User: The target is a bacterial thioesterase domain-containing protein.

Target sequence: MPEPLAGAREMWAADAASAGLGMRVEDLGEGRAVVSMVVRDDMVNGHDLCHGGLIASLADSAFALACNSHGPVTVAAGFSIDFLEPARLGQVLRAEAREVSLRGRSGVYDVTVRADDPAVGEVIAVFRGRSRSLGRPVGSGDGAG

Starting minibinder: SALAARIERVKRQSPRAREIVELFLDSIRRRYAGRPPSTPAELRDVARKIRIALDYVERALDAGLGLR

Co-folded model of the target and the binder:
Amino acid sequence: MPEPLAGAREMWAADAASAGLGMRVEDLGEGRAVVSMVVRDDMVNGHDLCHGGLIASLADSAFALACNSHGPVTVAAGFSIDFLEPARLGQVLRAEAREVSLRGRSGVYDVTVRADDPAVGEVIAVFRGRSRSLGRPVGSGDGAG
Amino acid sequence: SALAARIERVKRQSPRAREIVELFLDSIRRRYAGRPPSTPAELRDVARKIRIALDYVERALDAGLGLR
């Protein structure tokens, strides 16, 4: 494979969960990814605020792309998220994942979720994910078992 | 209507603007797939939500944010 990102792109193309939430990859590189999502009518509570679980799903999708950007199939070992500001109906949210550490099969990634606005958007959430590589190339088609 | 015309005008600004608006409108259509909005209050609420989304997209376009 001439580029490790081909596996990450294939993983994304098959990701029905992210597609169902209308997520779009804005940027992808080794150890980094930017994913966006529009806060739709079907994502908000009665106060037009986006459910936190959907914000977490956005951050998780960016994390998954970033940690699967090196070739090996990589899964989440855990994450935490802190919500700093509400996300509102009609906003476009951007999750930017950046690799903090990669040692052997274990990685740490930070994801910042921002509202997309004219200046620098408000920080909606901060997320930290821990990853574990399974030792097979992404896109091999073989389940880890 | 004036809202329908505005929707089409915003969608024409860029492929990304079209995508955002269509995602938003589709979510409203799904909410009402089994029973269209029929009361004046429901119709006002739908229009309000559409205007919120259009306001956001228009501000982002005016600011030159990546709506290509």

All structures, and all gains, losses and neutral effects, are computed rather than measured.

Does changing the binder's L to Q at position 23 and L to F at position 65 impair binding?

Advisor: No, predicted binding improves, and this variant becomes the template for further mutations. In binder helix 2, Q23 only grazes target G22, V38 and R40, as leucine does. Loop position 65 shifts its packing from target D117 and P118 to D116. The ring may suit that surface, but neither mutation is tested alone.

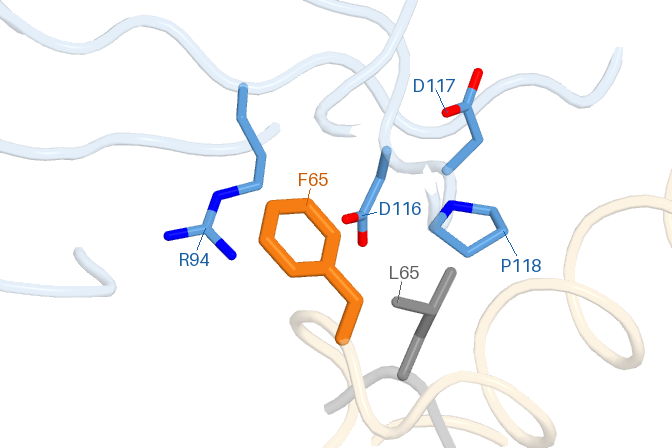
L to F at position 65 near target R94 and D116 to P118, with the old side chain gray, the new one orange and target residues blue. These views use one predicted model apiece and draw its polar contacts as dashes; the description keeps to bonds found in a majority of the models.

User: Does Y to F at position 56 bring about stronger binding than the template's?

Advisor: No, modelled binding matches the template, which stays. Either ring on binder helix 3 rests against target G90 and Q91, so the tyrosine hydroxyl seems to add little.

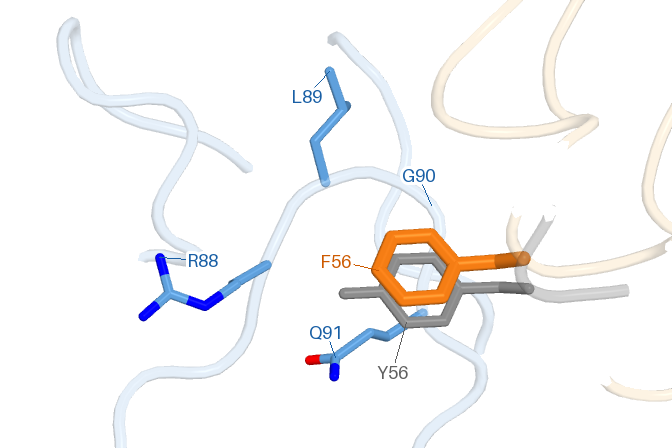
Y to F at position 56 beside target G90 and Q91.

User: With G to N at position 66, would binding suffer?

Advisor: No, it is predicted to hold steady. The binder's loop glycine skims target D116, while asparagine lies against target R94. Binder F24 meanwhile loses contact with target G90, perhaps offsetting that. The template is unchanged.

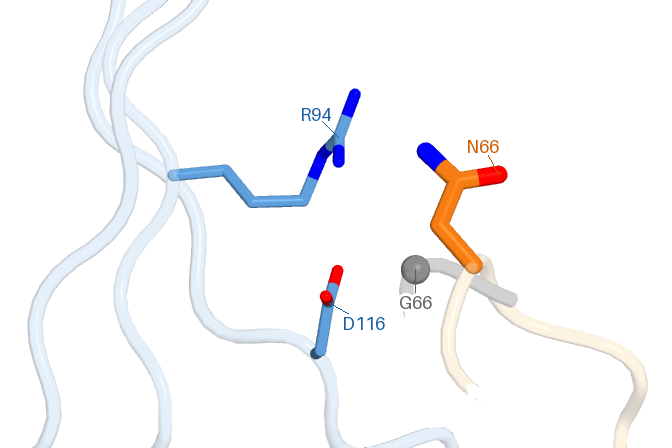
G to N at position 66 near target R94 and D116.

User: Which direction does binding move with S to Q at position 27 and G to H at position 66?

Advisor: Downward, by prediction, so both are dropped. Binder S27 packs against target R40 and hydrogen-bonds to the D41 backbone, while binder G66 hardly reaches the target. Glutamine may be too long to replace serine, but the variant cannot be placed reliably, so the cause is uncertain.

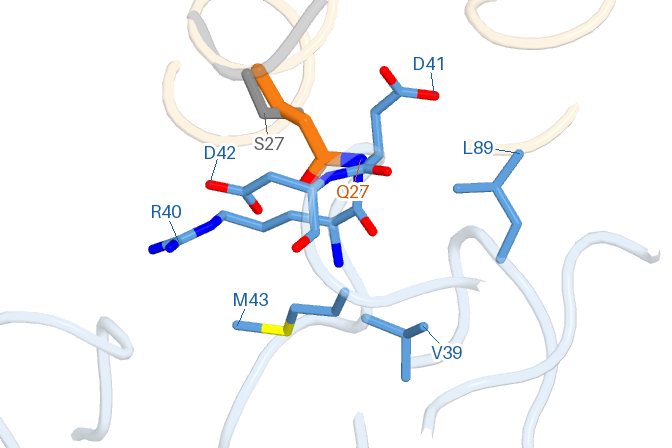
S to Q at position 27, laid onto the template's pose, near target R40, D41 and D42.

User: Does E to S at position 19 give the target a stronger partner?

Advisor: No, an equivalent one in the model, and the template keeps E19. Serine gives up the salt bridge to target R24 and finds no lasting contact, while binder F24 loses target G90. That bridge appears dispensable.

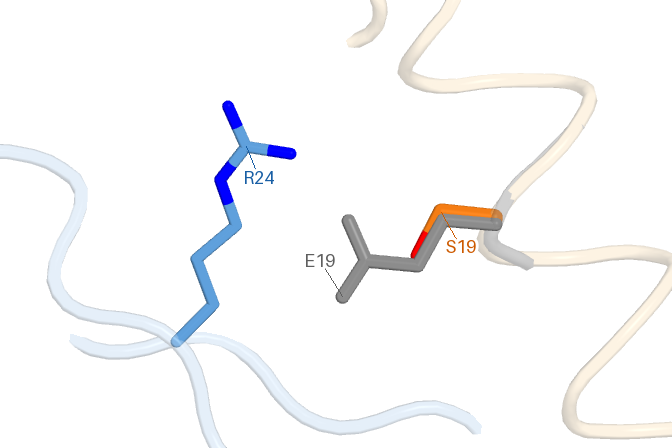
E to S at position 19 beside target R24.

User: Does the variant with A to L at position 53 and Y to N at position 56 lose or gain affinity?

Advisor: It gains a great deal of predicted affinity and becomes the template. In binder helix 3, L53 packs against target G90, which alanine scarcely reaches. Binder N56 keeps tyrosine's contacts with target G90 and Q91 and adds a hydrogen bond to the G90 backbone. Glycine leaves its backbone accessible, plausibly suiting both a close leucine and a short amide, though this step cannot divide the credit. Binder R16 also gains a hydrogen bond to the target's S36 backbone, and binder Q23 to target R40.

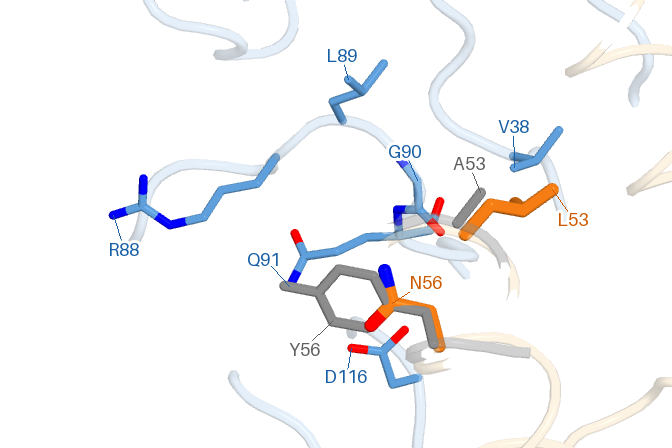
A to L at position 53 and Y to N at position 56 around target L89, G90 and Q91.

User: Does N to Y at position 56, with A to S at position 60, impair binding?

Advisor: Yes, computed binding is badly impaired, and the template stands. Tyrosine still meets target G90 and Q91 but lacks asparagine's backbone hydrogen bond, and the bonds just gained by binder R16 and Q23 disappear. Serine, like alanine, only brushes target D116. The contacts point toward position 56, although serine may contribute.

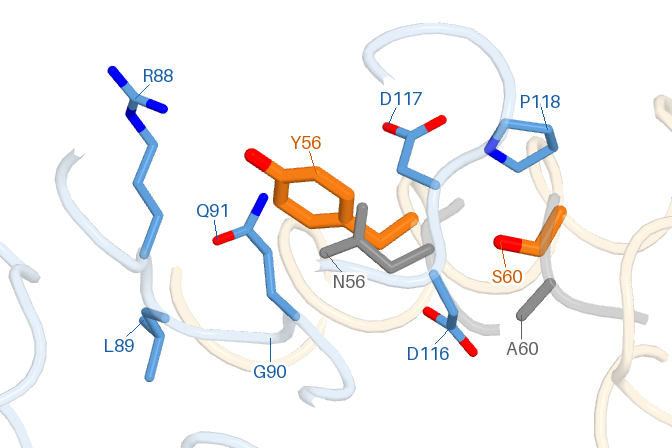
N to Y at position 56 and A to S at position 60 near target G90, Q91 and D116.

User: Do E to M at position 19 and F to M at position 65 bring about stronger binding?

Advisor: No, predicted binding weakens, so neither is kept. Binder M19 touches target R24 without glutamate's salt bridge. In the current template, F65 spreads over target V92, R94 and A115 through P118; methionine packs only against D116 through P118, though its backbone hydrogen-bonds to R94. Since serine is tolerated at position 19, losing the broad ring is the likelier cause.

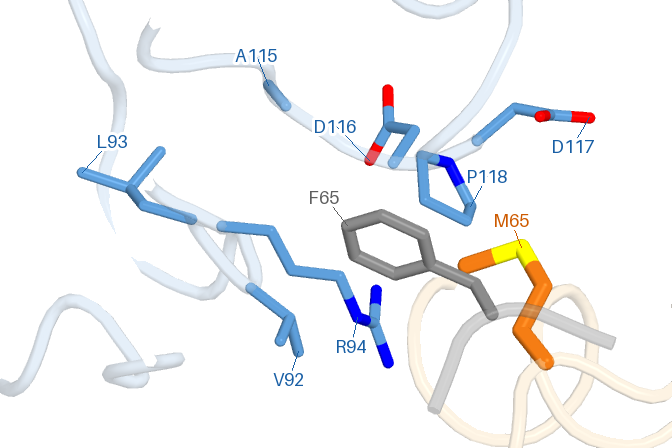
F to M at position 65 against target V92, R94 and A115 to P118.

User: With I to G at position 28 and A to V at position 60, would binding suffer?

Advisor: Yes, severely in the model, and both are discarded. Binder I28 leans on target D41, which glycine can hardly reach, and glycine may also loosen helix 2. Binder Q23 loses its packing against target V38 and R40. Valine meets target D116 more fully than alanine does, but its own effect is hidden in the pair.

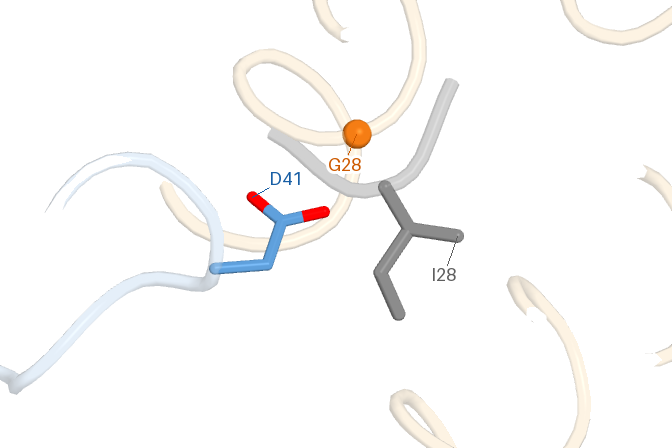
I to G at position 28 beside target D41.

User: Which way does binding move with N to W at position 56?

Advisor: Downward, as computed, so N56 stays. Tryptophan covers target G90 and Q91 and reaches D117, but forfeits the hydrogen bond to the G90 backbone. This lone mutation suggests that a small polar partner for the backbone is worth more here than a wide aromatic surface.

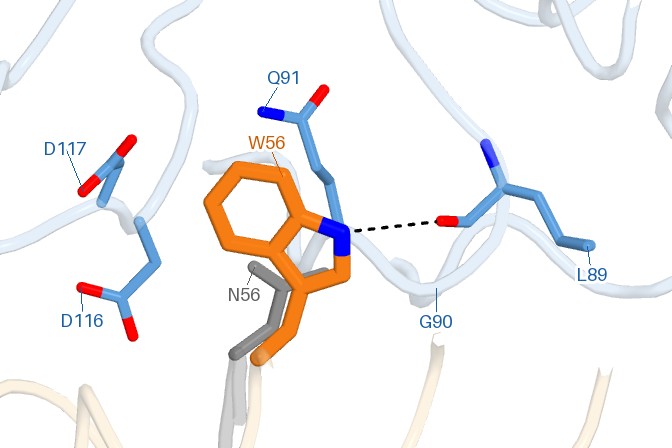
N to W at position 56 near target G90, Q91 and D117.

User: Does I to K at position 28 give the target a stronger partner?

Advisor: No, a far weaker one is predicted, and the template keeps I28. Lysine replaces packing against target D41 with a salt bridge, while binder I20 loses target V92 and binder Q23 loses target V38. Binder R31 and K49 already pair with that aspartate, so another positive charge may disturb the fit more than it helps.

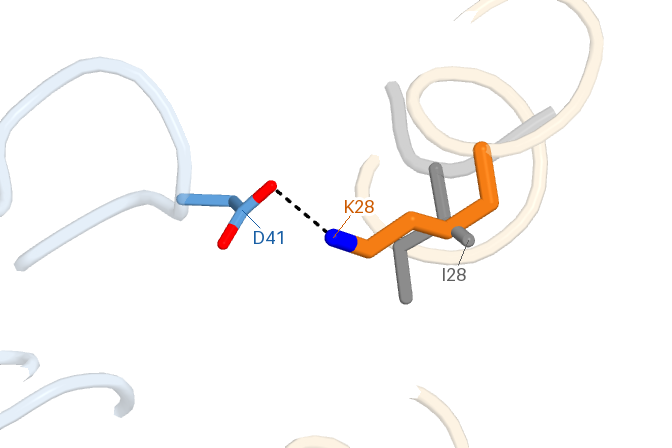
I to K at position 28 beside target D41, with the old binder laid onto the new pose.

User: Is affinity lost or gained with R to H at position 48 and K to D at position 49?

Advisor: Predicted affinity falls sharply, so the template is unchanged. Binder helix 3 loses its salt bridges from R48 to target D48 and from K49 to target D41. Histidine makes no stable contact, and aspartate retains only target L89. Placing an acid near target D41 probably adds repulsion.

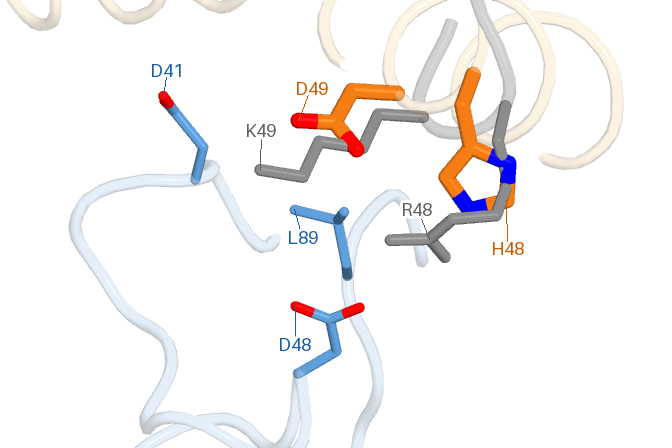
R to H at position 48 and K to D at position 49 near target D41, D48 and L89.

User: Does A to L at position 60 impair binding?

Advisor: No, modelled binding improves greatly, making this the template. Where alanine just grazes target D116, leucine packs against D116 and P118. Nearby, binder R59 gains a salt bridge with target D117, and binder A63 meets target P118. Leucine seems to fill a gap and seat helix 3 against this loop, outweighing losses elsewhere, such as binder I20's contact with target V92.

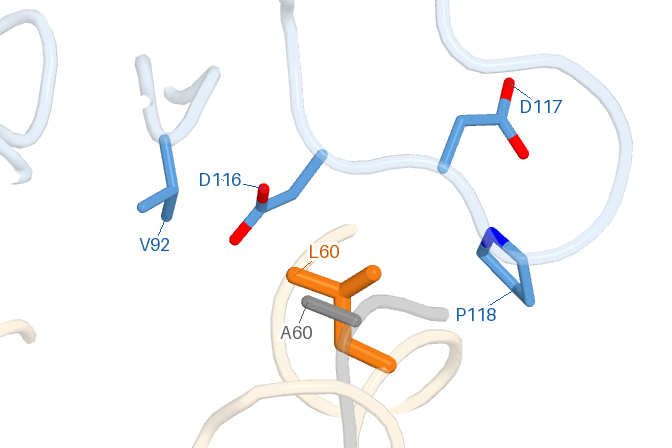
A to L at position 60 near target V92 and D116 to P118.

User: Do L to I at position 60 and A to M at position 63 produce stronger binding?

Advisor: No, binding is expected to weaken, and neither carries forward. Isoleucine keeps target D116 but trades P118 for V92, while methionine touches target P118 as alanine does. Salt bridges from binder R59 to target D117 and binder R16 to target E26 vanish. Isoleucine's branching near the backbone may alter the seating, but so might methionine's bulk.

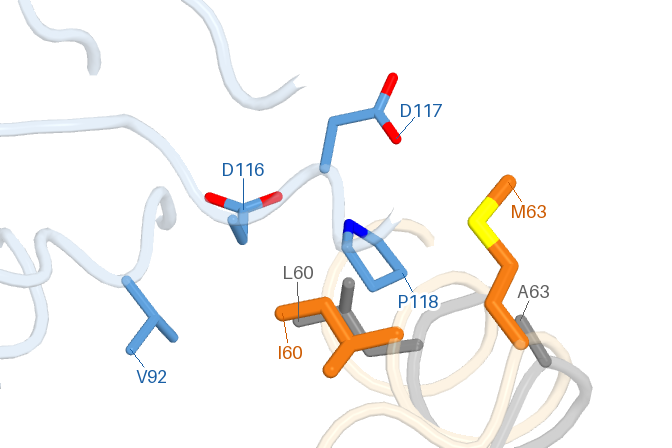
L to I at position 60 and A to M at position 63 near target V92, D116 and P118.

User: Would binding suffer with R to M at position 48?

Advisor: No, it holds steady in the prediction, and the template keeps R48. Methionine loses the salt bridge to target D48 and settles on nothing else. That bridge seems optional, which points to aspartate at position 49 as the main problem in the earlier paired step.

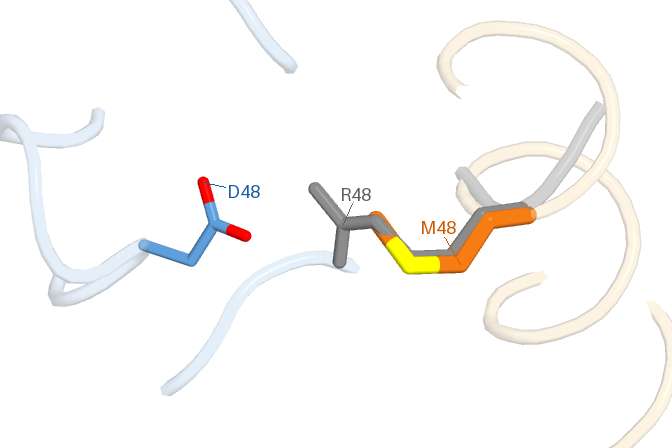
R to M at position 48 beside target D48.

User: Which direction does binding move with L to F at position 60?

Advisor: Steeply downward in the model, so L60 stays. The ring leaves target D116 and P118 for S36, V92 and R94. Binder K49, I52 and L53 lose their packing against target D41, L89 and G90, respectively. Phenylalanine appears too bulky for leucine's place and may displace helix 3.

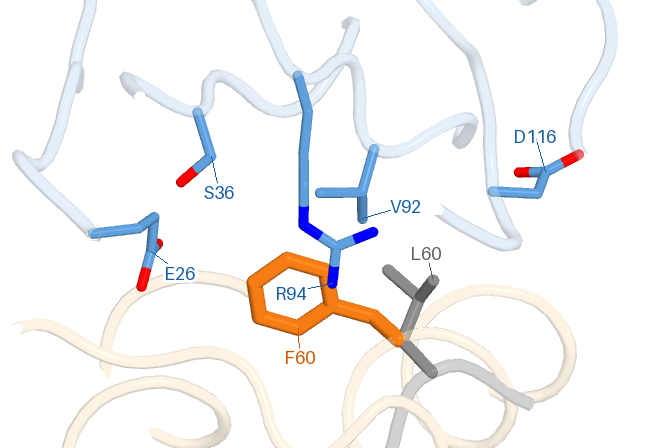
L to F at position 60 near target S36, V92, R94 and D116, with the old binder laid onto the new pose.

User: Do L to A at position 53 and G to A at position 66 give the target a stronger partner?

Advisor: No, a much weaker one by prediction, and the template stands. Binder A53 loses leucine's contact with target G90, and binder R59 loses its bridge to target D117. Position 66 only skims target R94 either way. The missing leucine is the likelier cause, though replacing glycine could strain the binder's loop.

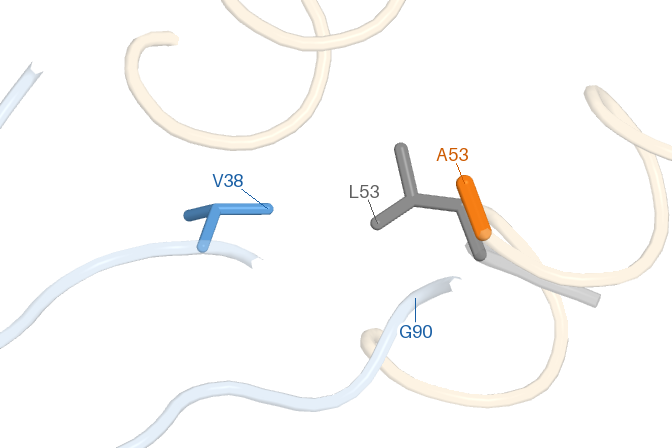
L to A at position 53 near target V38 and G90.

User: Which design is best overall, and what does this target want from a binder?

Advisor: The best is the last template, predicted to bind far better than the start, in a confidently modelled complex. It carries L to Q at position 23, A to L at position 53, Y to N at position 56, A to L at position 60 and L to F at position 65.

Final sequence: SALAARIERVKRQSPRAREIVEQFLDSIRRRYAGRPPSTPAELRDVARKIRILLDNVERLLDAGFGLR

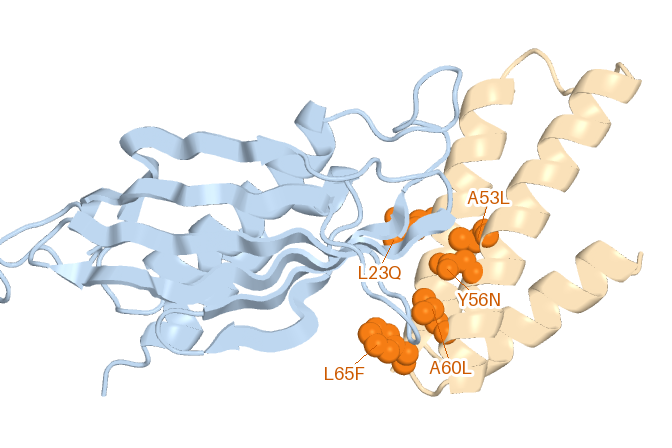
The final complex, with the target pale blue, the binder pale orange and side chains that differ from the start as orange spheres.

The predictions most clearly favor leucine at binder position 60 against target D116 and P118, a short amide at 56 for the target's G90 backbone, and nonpolar isoleucine at 28 against target D41. On evidence from paired mutations only, they also favor leucine at 53, a small serine at 27, a positive charge at 49 and an aromatic ring at 65. Binder Q23 hydrogen-bonds to target G22 and R40, but its separate value is unknown. Salt bridges from binder positions 19 and 48 appear optional.

The predictions disfavor aromatic rings at binder positions 56 and 60, lysine at 28, and probably glycine at 28 or an acid at 49.